Substitutions in a minibinder directed at Bombilactobacillus TsaB

A tryptophan projects from one of the helices that form this site, close to methionine, leucine and threonine side chains and with charged residues nearby. The target was TsaB, the dimerization subunit (type 1) of the tRNA (adenosine(37)-N6)-threonylcarbamoyltransferase complex from Bombilactobacillus, and the binder was a 69-residue miniprotein. All structures and binding outcomes described here were computed, and none was measured.

Target sequence: MKLLAIDTSNAPLIVAAAQNKQILAQTNDTNQKAHSTNLMPAIDQVTKKAGWQPQDIDRVVVAQGPGSFTGVRIAVTVAKMLAWTLDKELVGVSSLAALARNVHDTTGLIVPLFDARHQNVFAGVYQNNQEQLVSQLIDQHIALESLLSYLQKQTQPIYFLGTGAQNYHELITATLGSQAIILNEVAPQASSLVELGLNQQPVLDLDAFSPTYLRQTQAEMVWAQAHPHSQSTNYVEDV

Starting binder sequence: NKEEAKEFLIKAAKKDDEEFQKAVLKFASKLSLFDIVYIDLKAYESNGDFLSGILSDDDIKALLKMLEQ

Predicted complex (target, then binder):
């Protein structure tokens, strides 16, 4: 199975061409930051390095969020258009699950954290079960203190990674002590995207597929109060 | 030529989705992934329900500008 995997949820731009679990070509994340203007050049370069024509792609894999508001919107749009036009499969993966998948060699809890400002995070709680990543707490927007209170009740080691782990490491360590293990990674590896993309079901309704939004923006709250029966189509526009 | 093929495919995409997909596959060896995304955006620029609620008109114009370079 030939996969094109795309993630613009985080600062690095990640594009990979893989045959099953084998990565044939990928972006060089040490030289590239995530920008919408670089996505199509990166896709073109990676697919050319893999020796692929457009029709050779069997499945498009996209990190659908949470993450960079503009980045995720552009990536999802490109992934939808490619899958639809080529008549190929589309798989959406949680950007938090993709980050958590970087961690393989533990039976402890894995907690990907994206900084949502004001000591809030986008987070989920994951655990490896026989090489499968299993959700223990669903992806959500949550106050970090509330998440840490839940985690204090657990007895396993807890691996934290992502921008939230970097930005709030002192609070995490002060609350959980030696139970917390802070990793330096802030973005998924290309292999993590590919593994999730291989194992998840394709999207059945491409028209309905959209970015995952885990927080209500202030503009959305103000707008919703003024328009209580209106459609939700432009909630993706943050202020 | 390639530019004539792109213009033909944009017109086809505005008429019939199934005929468009068949036409793209017929010309696939002459088209890049850039070309495919460009054609899709031009076909859906002002009234694509497929993209409705995901991108603003300004986002679509910015993406098209990136693809035309």
């Amino acid at each position: 199975m030939k996969l094109l995997a795309i993630d613009t949820s985080n600062a690095p731009l990640i594009v990979a061409a893989a045959q099953n679990k084998q990565i044939l070509a990928q972006t060089n994340d040490t030289n590239q930051k995530a920008h919408s203007t670089n996505l199509m050049p990166a896709i073109d370069q990676v697919t050319k390095k893999a020796g692929w024509q457009p029709q050779d792609i069997d499945r498009v894999v996209v990190a659908q969020g949470p993450g960079s508001f503009t980045g995720v919107r552009i990536a999802v749009t490109v992934a939808k258009m490619l899958a639809w036009t080529l008549d190929k499969e589309l798989v959406g993966v949680s950007s938090l699950a993709a980050l958590a998948r970087n961690v393989h060699d533990t039976t402890g809890l894995i907690v990907p954290l994206f900084d949502a400002r004001h000591q809030n995070v986008f987070a989920g709680v994951y655990q490896n079960n026989q090489e499968q990543l299993v959700s223990q707490l669903i992806d959500q927007h949550i106050a970090l203190e509330s998440l840490l209170s839940y985690l204090q009740k657990q007895t396993q080691p807890i691996y934290f990674l992502g921008t939230g782990a970097q930005n709030y490491h002192e609070l995490i360590t002060a609350t959980l002590g030696s139970q917390a293990i802070i990793l330096n990674e802030v973005a998924p590896q290309a292999s993590s995207l590919v593994e999730l993309g291989l194992n998840q079901q394709p999207v059945l309704d491409l028209d309905a597929f959209s970015p995952t939004y885990l927080r209500q923006t202030q503009a959305e709250m103000v707008w919703a109060q003024a328009h209580p029966h209106s459609q939700s189509t432009n909630y993706v526009e943050d202020v | 030529n390639k530019e004539e093929a792109k213009e033909f495919l944009i017109k086809a995409a505005k008429k019939d989705d199934e005929e468009f997909q068949k036409a793209v596959l017929k010309f696939a060896s002459k088209l890049s992934l850039f070309d495919i995304v460009y054609i899709d955006l031009k076909a859906y620029e002002s009234n694509g329900d497929f993209l409705s609620g995901i991108l603003s008109d300004d986002d679509i114009k910015a993406l098209l500008k990136m693809l035309e370079q």

In the starting model, the binder's second helix lay against target Trp84 and Thr85. Its third helix covered a nonpolar patch that included target Met40, Ile43, Pro54, Met81 and Leu82. The following loop ran past target Lys80, and the fourth helix reached target Arg73, Thr37 and Met40. Each mutant was made from the current lead, initially this design, and compared with it. Substitutions always refer to the binder.

Leu55Gln left computed binding about where it was. The glutamine rested against target Thr77, as the leucine had in this loop position, which suggested that the contact did not require a fully nonpolar side chain. The starting design remained the current lead.

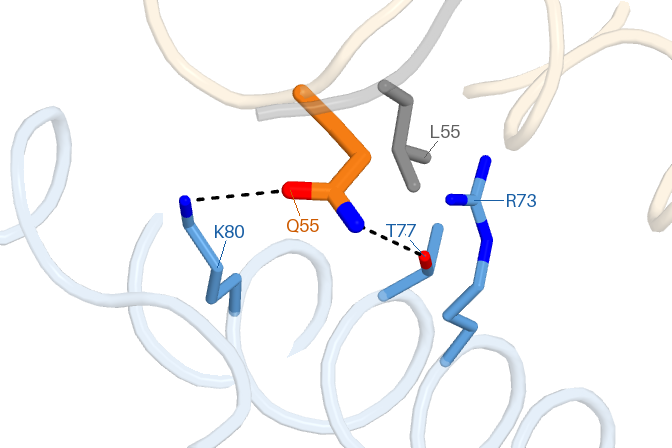
Leu55Gln near target Arg73, Thr77 and Lys80, with the old binder laid onto the new pose and, as in all close-ups, the old side chain gray, the new one orange and target residues blue. In every panel, a dashed line is a polar contact in that particular model; the text counts only contacts that most of the models share.

Asp59Glu made no appreciable difference to computed binding. Both acids formed a salt bridge from the fourth helix to target Arg73, so the pairing appeared to tolerate an extra methylene group. The substitution was not kept.

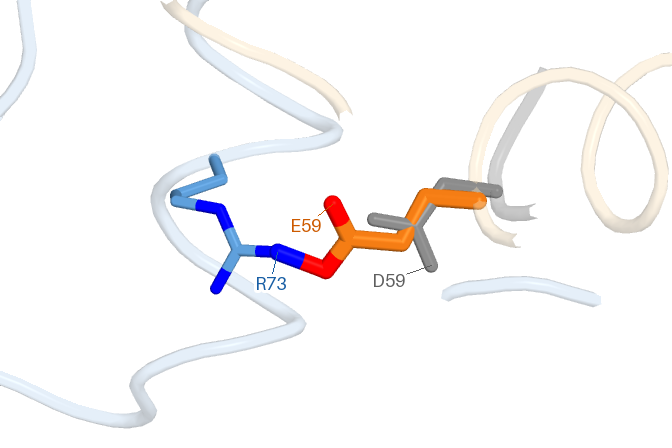
Asp59Glu beside target Arg73.

With Val24Ala and Asp40Leu together, computed binding went up. In the third helix, binder Asp40 had hydrogen-bonded to target Thr85 while lying against target Met81. The leucine gave up that bond but touched both Met81 and Trp84, and the smaller Ala24 in the second helix only grazed Thr85. Binder Leu33 and Phe34 also gained backbone hydrogen bonds to target Asp44. Removing a charge from nonpolar surroundings plausibly helped, although neither substitution was tested alone. This mutant became the current lead.

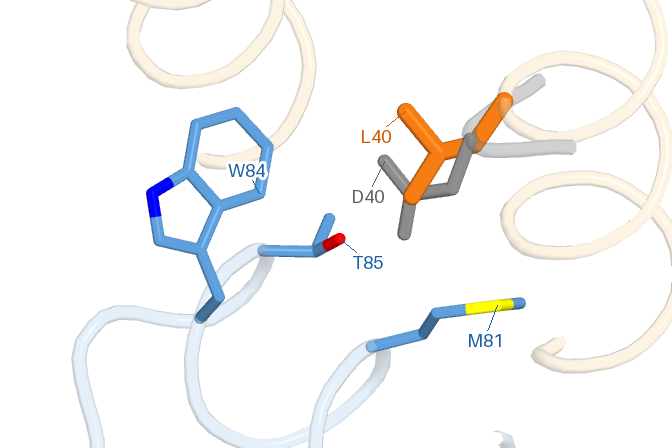
Asp40Leu among target Met81, Trp84 and Thr85.

Ala28His with Met66Arg sent computed binding sharply down, and the binder could no longer be placed reliably on the target. Binder Ala28 had sat against target Pro54 and Gln55, and Met66 against target Ser36, Thr37 and Ile74. Histidine may have crowded the first site, or arginine may have brought an unsuitable charge to the second, but there was no dependable structure to tell these apart. Both were discarded.

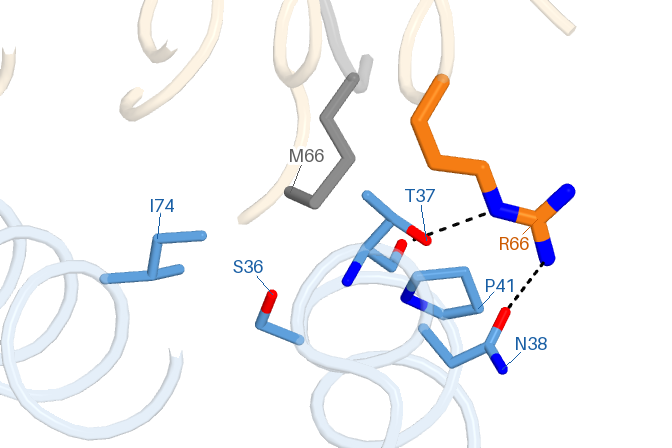
Met66Arg with target Ser36, Thr37, Asn38, Pro41 and Ile74.

Computed binding rose with Gln21Lys and Gly53His. Binder Gln21 had hydrogen-bonded to the backbone of target Trp84. The lysine lost that bond, stayed against the tryptophan and formed a salt bridge with target Asp87. In the loop, histidine made real contact with target Asp207, which the glycine had scarcely reached. Each new side chain thus met an acidic residue, and either could have contributed. The pair was carried forward in the new current lead.

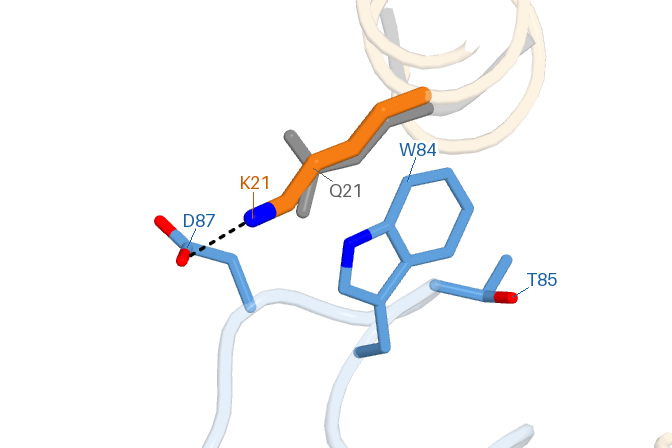
Gln21Lys beside target Trp84, Thr85 and Asp87.

The combination of Asp17Asn and Leu25Phe lowered computed binding. Asn17 kept the aspartate's contact with target Trp84. Phe25, however, lost the leucine's contact with target Leu86 and only brushed target Gln55. A rigid ring that could not fit where the leucine had was the likelier cause, though this was not isolated. The current lead was unchanged.

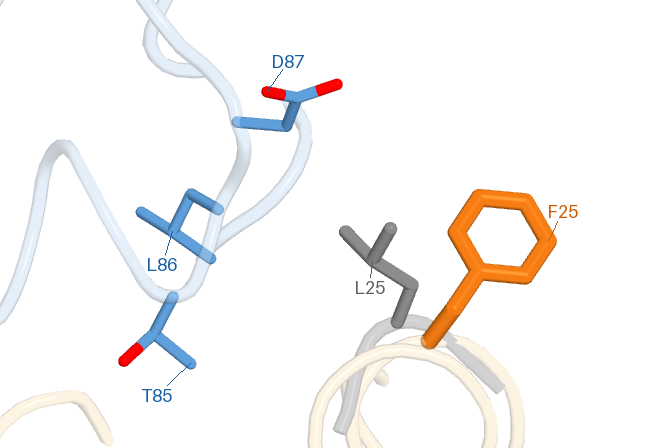
Leu25Phe near target Thr85, Leu86 and Asp87.

When Lys21Glu was paired with Ile60Met, computed binding fell steeply. Glu21 lost the salt bridge to target Asp87 and nearly all contact with target Trp84, as might be expected of an acid placed near another acid. Met60, in the fourth helix, reached target Met81 more fully than the isoleucine had, while binder Leu63 lost its own contact there. Charge repulsion offered the simplest explanation, but the methionine could have shared in the loss. Neither was retained.

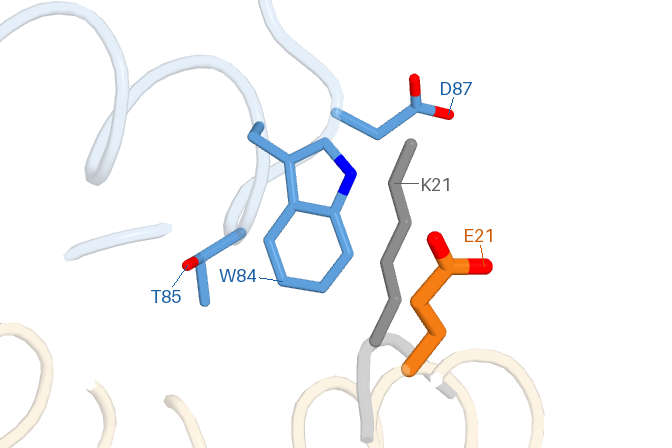
Lys21Glu with target Trp84, Thr85 and Asp87.

Ala28Ser and Gln69Thr had essentially no net effect on computed binding. In the current lead, binder Ala28 lay only marginally against target Pro54, Gln55 and Leu86, and the serine settled against Gln55. At the binder's C terminus, the shorter threonine largely withdrew from target Thr37. These contacts seemed either minor or offsetting, and the mutant was set aside.

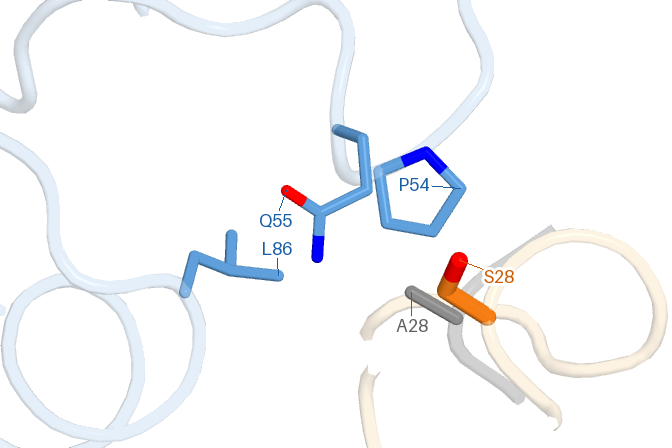
Ala28Ser near target Pro54, Gln55 and Leu86.

Val37Ile, on its own, brought computed binding down. The valine sat in the third helix against target Met40 and Leu82. Isoleucine kept these neighbors and added target Met81, so the contacts alone did not explain the decline. One inference was that the valine already filled the space and an extra carbon strained the fit. Val37 stayed.

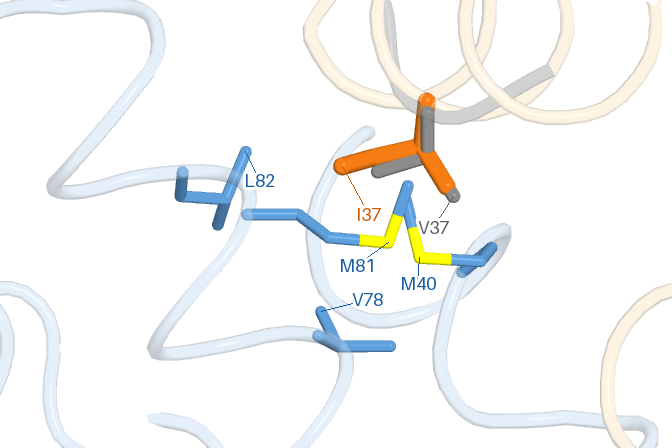
Val37Ile among target Met40, Val78, Met81 and Leu82.

Computed binding held roughly steady with Leu51Phe. The phenylalanine lay against target Trp84 from the loop, just as the leucine had. Bringing an aromatic ring to the tryptophan offered no evident advantage, and the current lead was kept.

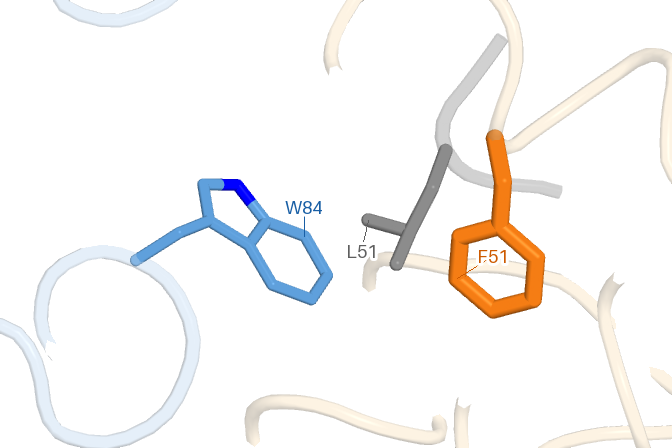
Leu51Phe beside target Trp84.

Leu51Ala drove computed binding strongly up. The alanine still touched target Trp84, and the contacts around it shifted. Binder His53 gained a hydrogen bond to Trp84, binder Leu40 regained contact with the same residue, and binder Phe20 returned to target Thr85. In exchange, binder Ile54 lost a backbone hydrogen bond to target Lys80, and binder Leu55 left target Thr77.

Because this was a single substitution, the gain could be assigned to it. Leucine and phenylalanine had behaved alike here, so removing bulk probably let the neighboring side chains close around the tryptophan. This mutant became the current lead.

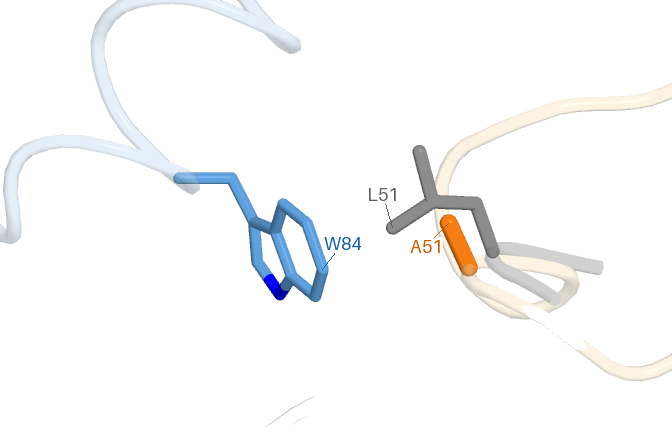
Leu51Ala beside target Trp84.

Asp17Gln with Ser29Asp produced little change in computed binding. Gln17 lay against target Trp84 as the aspartate had, and binder position 29 remained at the fringe of the interface, just within reach of target Gln53. Changes of charge at these positions appeared to be tolerated, at least in combination, but were not adopted.

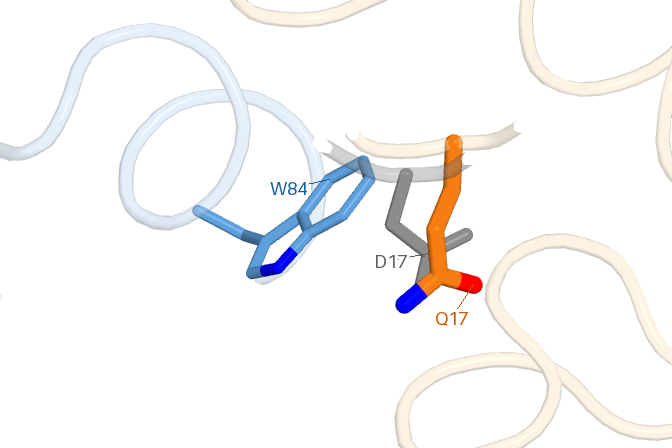
Asp17Gln next to target Trp84.

A large drop in computed binding followed Lys21Asp and Leu33Asn, and the model gave no trustworthy arrangement of the complex. In the current lead, binder Lys21 lay along target Trp84 and Thr85, while binder Leu33 nestled among target Ile43, Pro54 and Leu82. Asparagine would have put a polar amide into that nonpolar pocket, and aspartate would again have brought an acid near target Asp87. Either could have been damaging, and both were dropped.

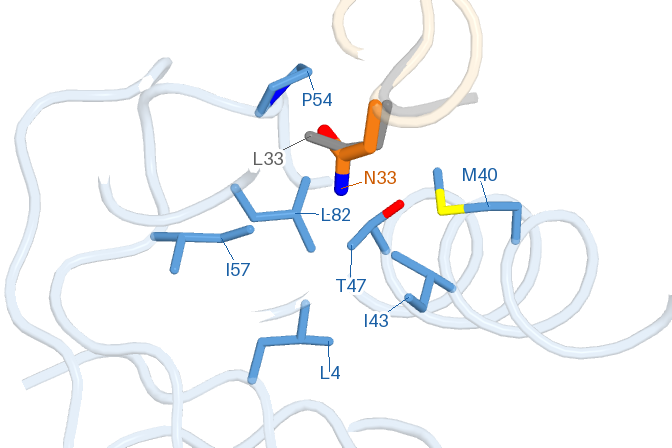
Leu33Asn with target Leu4, Met40, Ile43, Thr47, Pro54, Ile57 and Leu82.

For Leu25Met with Leu41Phe, computed binding went down markedly. Met25 preserved the contact with target Leu86, whereas Phe41 in the third helix kept little of the leucine's contact with target Met81. The hydrogen bond from binder His53 to target Trp84 also disappeared, as did the contact of binder Leu63 with target Val78. The ring may have fitted poorly and disturbed its surroundings, although an effect of Met25 could not be excluded. The current lead stood.

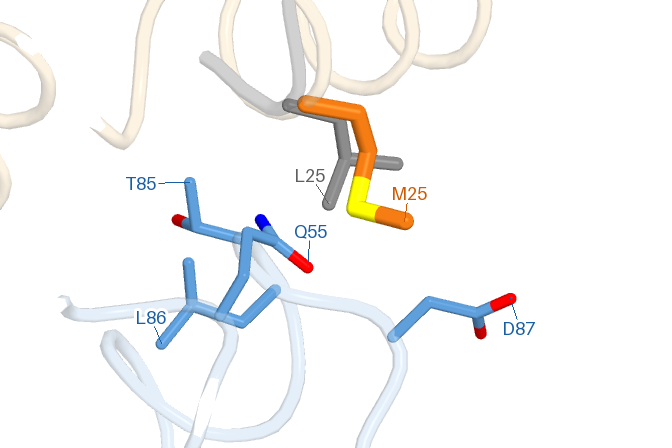
Leu25Met near target Gln55, Thr85, Leu86 and Asp87.

Ala51Ile and Met66Leu together reduced computed binding by a wide margin. Leu66 kept the methionine's contacts with target Ser36 and Thr37 and added target Ile74. Ile51 still touched target Trp84, but binder His53 came away from the tryptophan and binder Phe20 from target Thr85, while the loop regained its earlier contacts with target Lys80 and Thr77. This largely reversed the shifts seen with Leu51Ala and pointed to bulk at position 51, without clearing Leu66. The mutant was rejected.

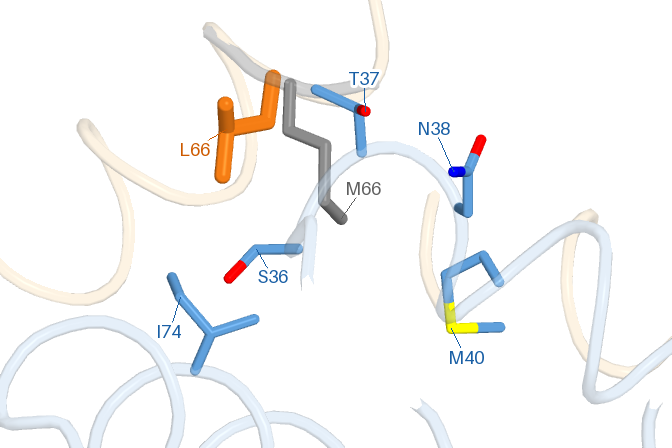
Met66Leu with target Ser36, Thr37, Asn38, Met40 and Ile74.

Ser32Thr with Ile54Leu left computed binding nearly level. Thr32 hydrogen-bonded to target Asp44, which the serine had hardly reached. Leu54 kept the isoleucine's contact with target Trp84, extended to target Lys80 and Leu206, and made a backbone hydrogen bond to Lys80. Meanwhile, binder His53 switched its hydrogen bond from Trp84 to target Asp207. The added contacts brought no clear net benefit, and the pair was not kept.

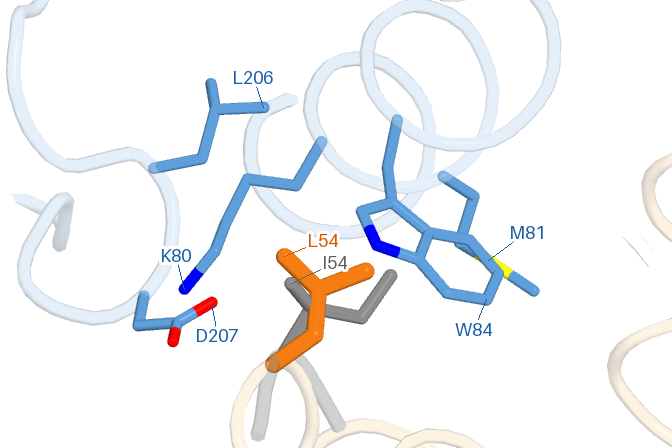
Ile54Leu among target Lys80, Met81, Trp84, Leu206 and Asp207.

Asp17Gln alone did not noticeably move computed binding. The glutamine again lay against target Trp84, while binder Lys21 gained a hydrogen bond to that residue's backbone and binder Phe50 lost contact with it. As in the mutant that also carried Ser29Asp, the negative charge at position 17 appeared dispensable. The current lead was retained.

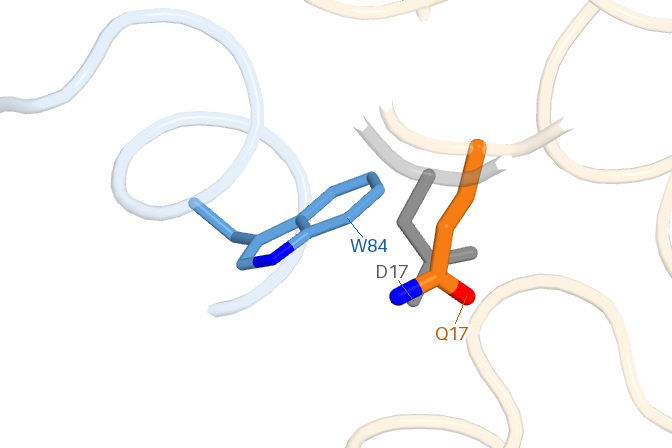
Asp17Gln beside target Trp84.

The best design overall was the one produced by Leu51Ala, which also carried Gln21Lys, Val24Ala, Asp40Leu and Gly53His. Its computed binding was far above that of the starting design, and its interface was predicted with confidence.

Final binder sequence: NKEEAKEFLIKAAKKDDEEFKKAALKFASKLSLFDIVYILLKAYESNGDFASHILSDDDIKALLKMLEQ

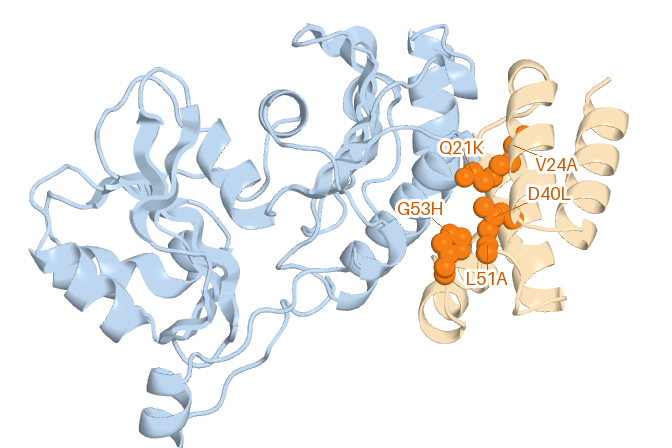
The whole final complex, with the target pale blue, the binder pale orange and the side chains that differ from the start shown as orange spheres.

Taken together, the predictions favored a binder that closely surrounded target Trp84, here through Asp17, Phe20, Lys21, Leu40, Phe50, Ala51, His53 and Ile54. The clearest preference was for a small side chain at binder position 51. Leucine at 40, beside target Met81, and histidine at 53, between target Trp84 and Asp207, were also favored, though each arrived with a second substitution. Lysine suited position 21, but its salt bridge to target Asp87 was absent from the final model, so that bond may not have been essential.

Across the nonpolar patch, the predictions favored aliphatic binder side chains of well-matched size: Leu33 against target Ile43, Pro54 and Leu82, Val37 against target Met40, Met81 and Leu82, Leu41 against target Met81, and Leu25 against target Leu86. They argued directly against enlarging Val37 to isoleucine or restoring bulk at 51. On the weaker evidence of paired substitutions, they also argued against acids at 21, a polar residue at 33, aromatic rings at 25 or 41, histidine at 28 and replacement of Met66. Positions 17, 29, 32, 54, 55, 59 and 69 accepted some variation, and additional contacts did not by themselves raise computed binding.